Student: The target is an Immunity protein 30 domain-containing protein from Lysinibacillus.

Target sequence: MKMELGMKIEKIINGKLMDPDMEMEEFEQLLSEIIKSNNSEYIRALYLAFDDRFELPEYGENLLYTVEHSRIMFGDEIGFEILIEMLPKMLPHAQQWAEWMHARILNEEIGRKIYAALVSNADPNLQKLVINIMNQLKEESPSHYDSTAEVLSIIEARTGELL

Starting minibinder: MPEDRRAFLEALIERLREIGYNHGQHHDGALRNLRRAVRNAGEFTPEDAEYFYDELTAIAADEDIELMLRHLSKRAAERLAEKLAA

Modelled complex:
């Protein structure tokens, strides 16, 4: 059972998400099993499955909702820490998905403040990745201008680094 | 089914706008319906296909709509255009 779930996760990571509709119900069942497992290592592993080349965006959307659900499973701090730690393994091949994840965090007033505080305490290399994503979103999305500025300001205030 | 094609597209577009204006809402089924509609676009009249393309393009350009949905609607419009050109 547990070994079977881990093997299914590795199939997702190895790019099996490119398949047609007939696998979607099985995929949704797998994601449900991951959530029910309450195992943060499975959520961490799912971040490896994102790829900007997804031709079936509903698969990527379901992955996104599942990793975001980690905040319900483990709380905001642990959920966001997993994202911060896995960012290097998403970039550059899942840059668009990482940007969309951050845009969704920016839409939450309280969530973005918690996230910014966690980033400000992370390794400098991880801070740099998030700063780059915030600057990209500021350029691409006028509606996120104020929210990106807020996050960058919090990071700068705690680290002394320039935005 | 033929009398429902425009009504289906109108309902799909309305749903995409509703979830796009509610940032953080799950898109349960809407993106699947979007993909299926684009895949089946060869069955549309030219008028319905133009309506669908124009509305997807409008969603993609609407700054009040969630960023992810805007990008996915743009990709759908591009695929729709490619399919109709073939």

All structures and binding effects here are predictions and may be mistaken.

The first step is E63Y. The binder's E63 sits in a loop, against the target's P142. What happens?

Tutor: Predicted affinity decreases, and the variant has no reliable placement on the target. Tyrosine can stack on proline, but its ring may be too bulky here.

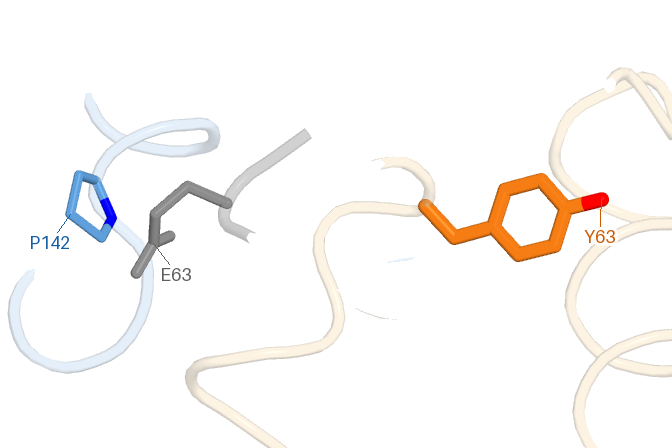
E63Y is overlaid on the earlier pose near target P142, with the old side chain gray, the new one orange and target residues blue. Each close-up shows one of several predicted models, with close polar atoms joined by dashes; the text follows the consensus of the predictions, so the two can differ.

Student: What about Q25R/E63I? The binder's Q25, also in a loop, only grazes the target's Y65 and R104.

Tutor: The pair is predicted to be harmful, and the binding mode becomes uncertain. Isoleucine, like tyrosine, removes the charge at 63, but either substitution could be responsible.

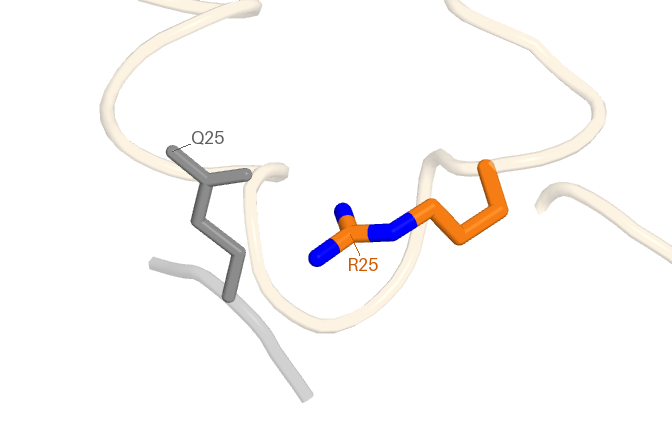
Q25R is overlaid on the earlier pose, with no target residue close enough to draw.

Student: In helix 4, the binder's L72 rests on the target's P57 and W100. How does L72V fare?

Tutor: It is predicted to be harmless, with no clear gain, so the parent sequence stays. Valine keeps P57 but no longer reaches W100. A smaller hydrophobic group apparently suffices.

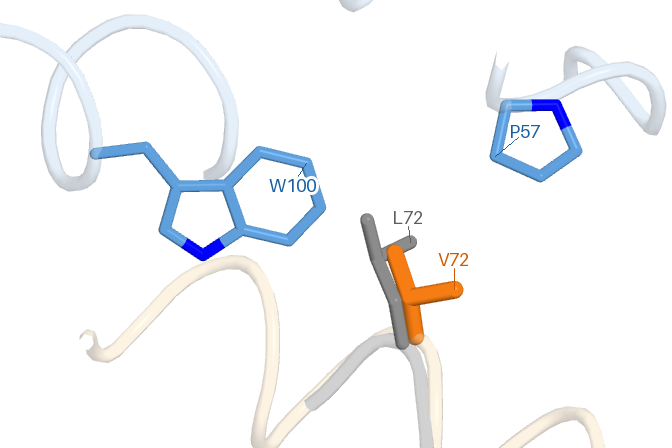
L72V is shown with target P57 and W100.

Student: Its neighbor H71 packs against the target's W100 and hydrogen bonds to it. What does H71Q do?

Tutor: Predicted affinity increases, and this becomes the parent sequence. Glutamine keeps both interactions and adds a hydrogen bond to the target's Q96, perhaps because its flexible amide reaches partners that a rigid ring cannot. Elsewhere, the binder's L31 now touches the target's E58, and the binder's E63 hydrogen bonds to the side chain and backbone of the target's S143.

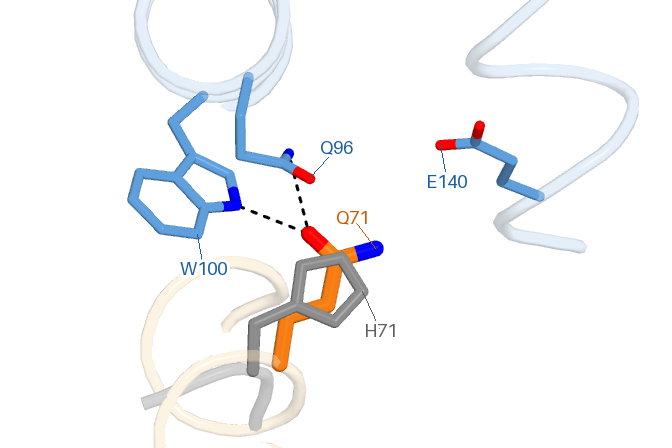
H71Q is shown with target Q96, W100 and E140.

Student: In helix 2, the binder's D28 just brushes the target's E61. And D28A?

Tutor: That is predicted to be helpful and joins H71Q in the parent sequence. Alanine packs against the target's E58, and its backbone hydrogen bonds to E61. Removing a negative charge beside these glutamates probably relieves repulsion.

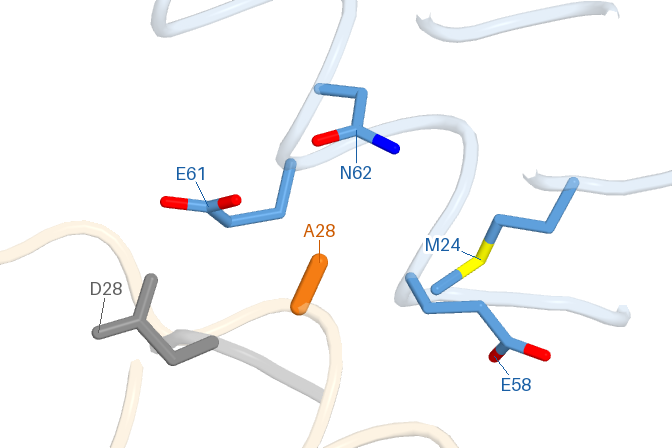
D28A is shown with target M24, E58, E61 and N62, with the old binder overlaid on the new pose.

Student: Next is E63I/E66Q. The binder's E63 now contacts the target's P142 and S143, while E66, also in a loop, forms a salt bridge with the target's R104.

Tutor: Predicted affinity decreases sharply, and no convincing complex emerges. Isoleucine's side chain cannot hydrogen bond to S143, and glutamine lacks the charge to pair with R104. Both losses may matter, but this step cannot separate them.

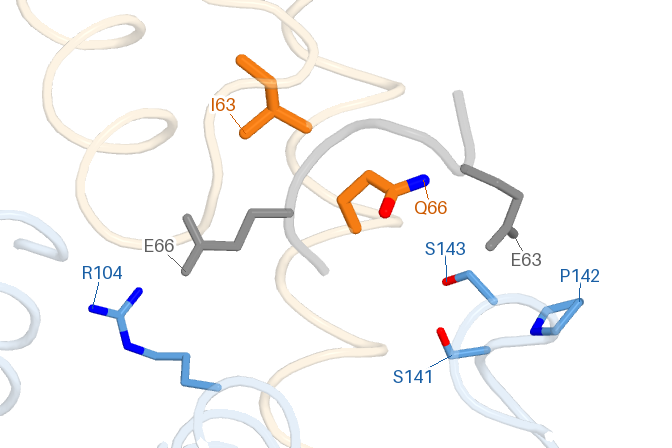
E63I/E66Q is overlaid on the earlier pose near target R104, S141, P142 and S143.

Student: What if only the salt bridge partner changes, with E66N?

Tutor: The substitution is predicted to be harmful. Shorter and neutral, asparagine makes no lasting target contact, and the binder's L67 loses the target's H144. New hydrogen bonds link the binder's H23, Q25 and H27 to the target's R104, Y65 and E61, respectively, but apparently do not make up for the salt bridge.

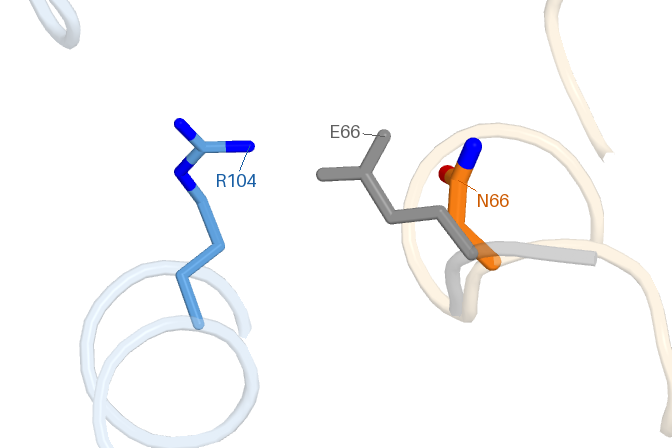
E66N is shown with target R104.

Student: The binder's R35, in helix 2, lies against the target's L56 and P57 and forms a salt bridge with E58. How about R35K?

Tutor: Predicted affinity decreases a great deal. Lysine retains only L56, losing P57 and the salt bridge despite its positive charge. Arginine's longer reach and broad guanidinium group seem to matter.

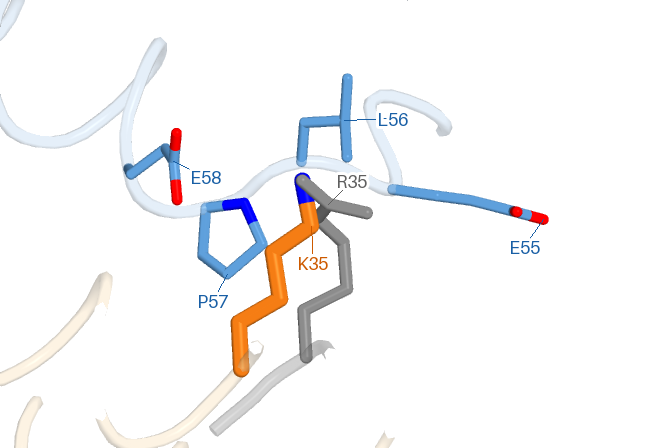
R35K is shown with target E55, L56, P57 and E58.

Student: In helix 4, the binder's L67 nestles among the target's W100, A103, S141 and H144. What follows from L67S?

Tutor: It is predicted to be very harmful, leaving the binder without a dependable pose. Small, polar serine probably leaves that space unfilled and the face of W100 less covered.

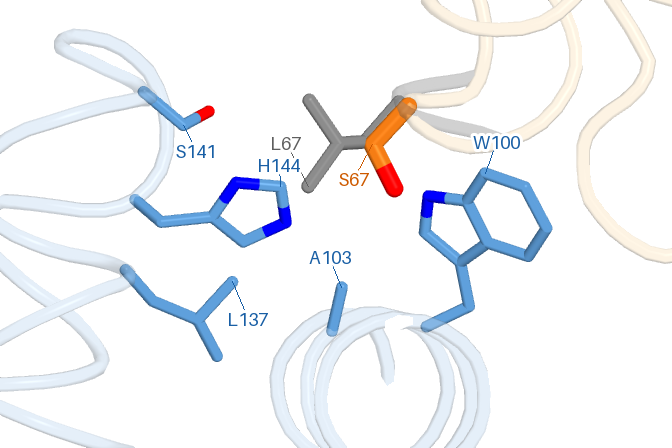
L67S is overlaid on the earlier pose near target W100, A103, L137, S141 and H144.

Student: And L72S, where the parent sequence still has leucine against the target's P57 and W100?

Tutor: There is a large decrease in predicted affinity, and the docking is uncertain. Since valine is tolerated, the exact length seems less important than having a hydrophobic surface against P57.

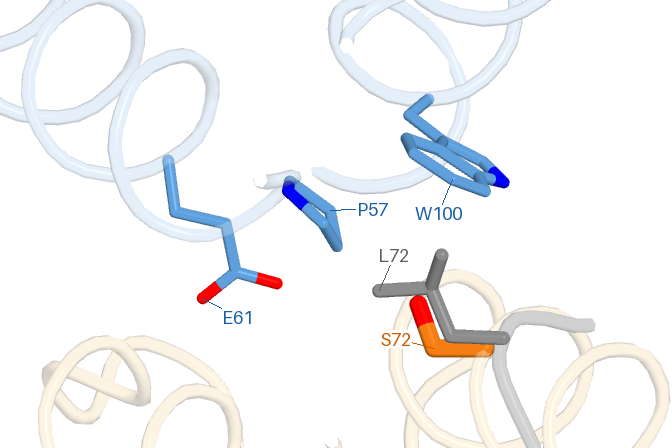
L72S is shown with target P57, E61 and W100.

Student: The binder's R70, in helix 4, hydrogen bonds to the target's S141 and S143. What is the effect of R70L?

Tutor: Predicted affinity decreases steeply, with no trustworthy arrangement of the chains. Leucine's side chain cannot hydrogen bond, so it likely leaves those serines without their partner.

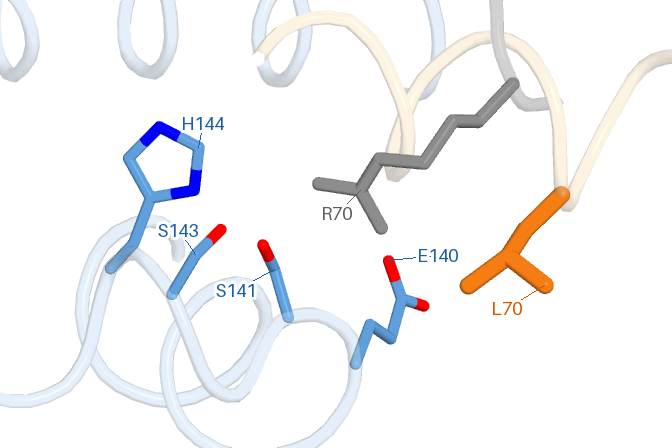
R70L is overlaid on the earlier pose near target E140, S141, S143 and H144.

Student: On the same helix, M68 touches the target's E61, L64, W97 and W100. What about M68F?

Tutor: This is predicted to be strongly harmful, and the pose is in doubt. Both side chains are hydrophobic, but methionine can bend between the tryptophans, where a rigid ring may not fit.

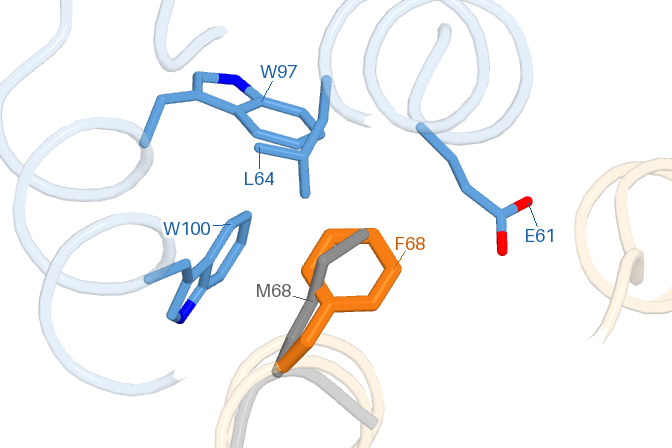
M68F is shown with target E61, L64, W97 and W100.

Student: The binder's A28 packs on the target's E58, with its backbone bonded to E61. How does A28L compare?

Tutor: Predicted affinity decreases. Leucine touches the target's E61, N62 and Y65, and the backbone of the binder's H27 gains a hydrogen bond to Y65, but both of alanine's interactions disappear. The extra bulk may shift the helix. Given the aspartate result too, small and uncharged looks preferable.

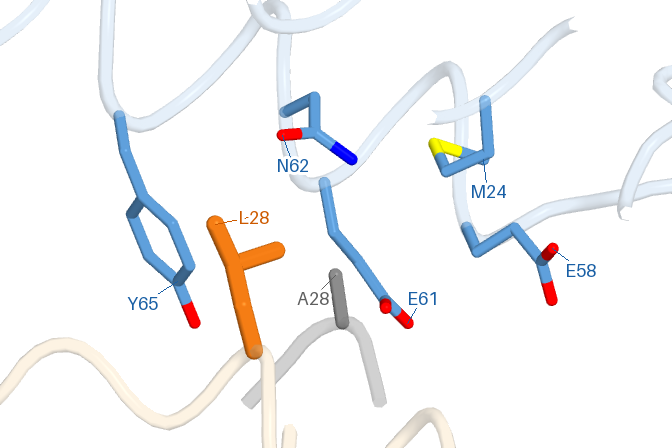
A28L is shown with target M24, E58, E61, N62 and Y65.

Student: Back at the binder's L67, among the target's W100, A103, S141 and H144, what does L67F give?

Tutor: It is predicted to be very harmful, and the binder's position cannot be pinned down. With serine also disfavored, this site seems to need hydrophobic bulk of about leucine's size and shape.

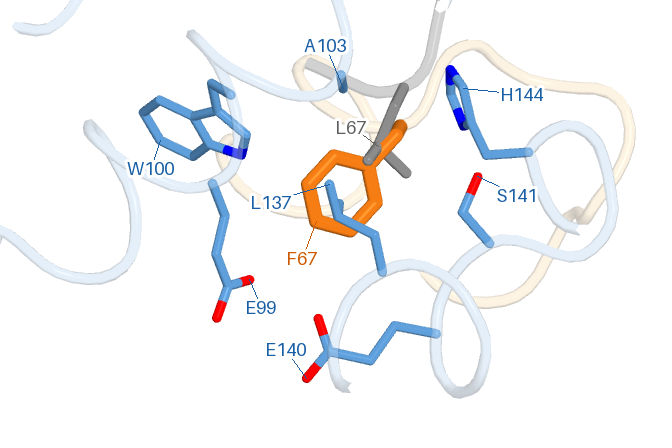
L67F is shown with target E99, W100, A103, L137, E140, S141 and H144.

Student: And R70E, replacing the arginine bonded to the target's S141 and S143?

Tutor: Predicted affinity decreases greatly, again without a credible pose. Glutamate is polar, but it cannot donate hydrogen bonds and may be repelled by the target's nearby E140. Like leucine, it lacks arginine's reach, donors and positive charge.

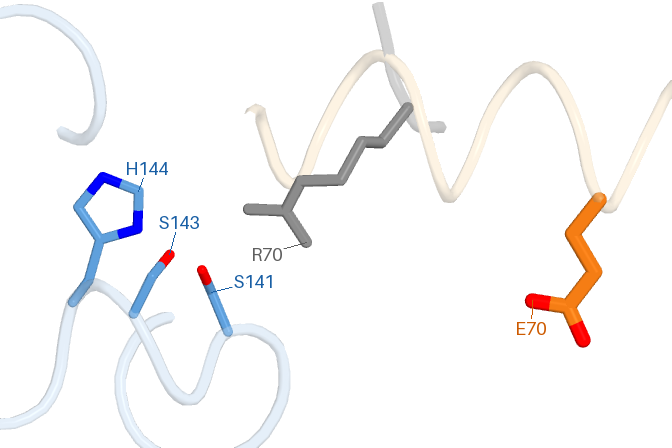
R70E is overlaid on the earlier pose near target S141, S143 and H144.

Student: What about R35L, at the arginine touching the target's L56 and P57 and paired with E58?

Tutor: The predicted harm is large. Leucine keeps only L56, although the binder's H26 gains a hydrogen bond to the target's R104. Lysine loses the same contacts, suggesting that packing on L56 alone is not enough.

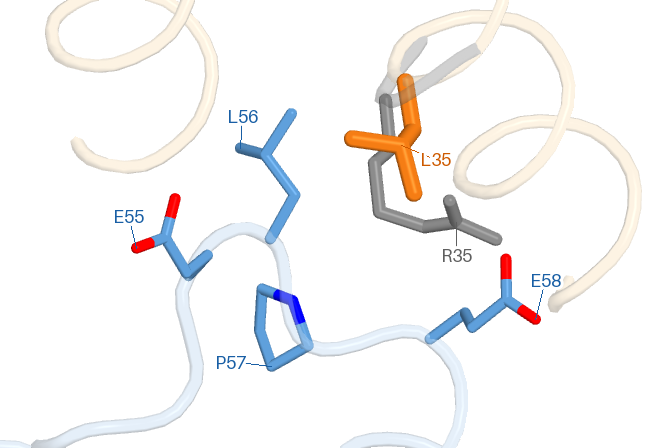
R35L is shown with target E55, L56, P57 and E58.

Student: Now L12T/H27A. The binder's L12, in helix 1, has no stable target contact, while H27, in helix 2, hydrogen bonds through its backbone to the target's E61.

Tutor: Predicted affinity increases, so both enter the parent sequence. T12 remains out of contact, while A27 keeps the backbone bond and also packs against E61. A smaller side chain may let the helix settle closer, but neither substitution is tested alone, so neither can take the credit.

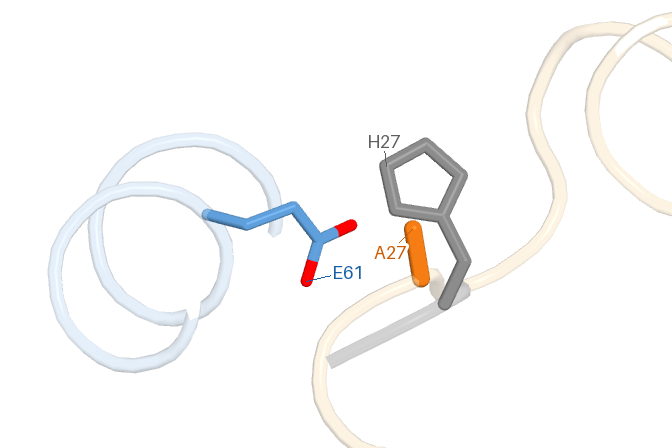
H27A is shown with target E61.

Student: Which design comes out best overall?

Tutor: The one carrying L12T/H27A/D28A/H71Q. Its predicted affinity is far higher than at the start, and its interface is modelled with confidence.

Final sequence: MPEDRRAFLEATIERLREIGYNHGQHAAGALRNLRRAVRNAGEFTPEDAEYFYDELTAIAADEDIELMLRQLSKRAAERLAEKLAA

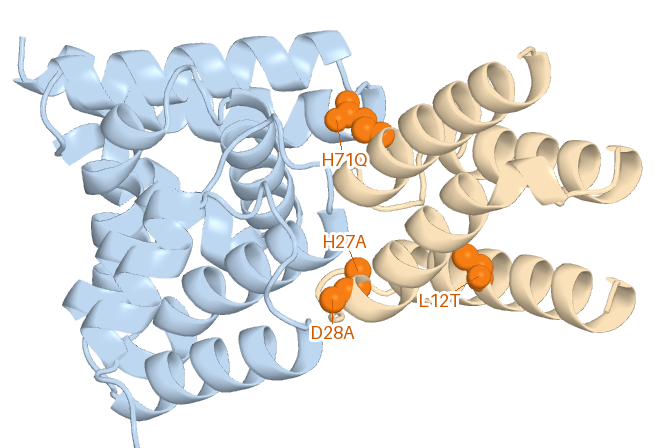
The final complex shows the target in pale blue and the binder in pale orange, with side chains that differ from the start as orange spheres.

Student: So what does this target want from a binder?

Tutor: The predictions favor a closely fitted hydrophobic patch around the target's W100: leucine at binder position 67, methionine at 68, and leucine or valine at 72, against the target's P57. Beside it, glutamine at binder position 71 hydrogen bonds to the target's Q96 and W100.

Around that patch, they favor long, charged side chains. The binder's R35 pairs with the target's E58, and its E66 with the target's R104. The binder's R70 and E63 hydrogen bond to the target's S143, with R70 also reaching S141. Next to the target's E58 and E61, alanine suits binder position 28, and possibly 27.

They argue against phenylalanine at binder positions 67 and 68, serine at 67 and 72, aspartate or leucine at 28, and replacing the charged residues at 35, 63, 66 and 70, even with a swap as mild as lysine for R35.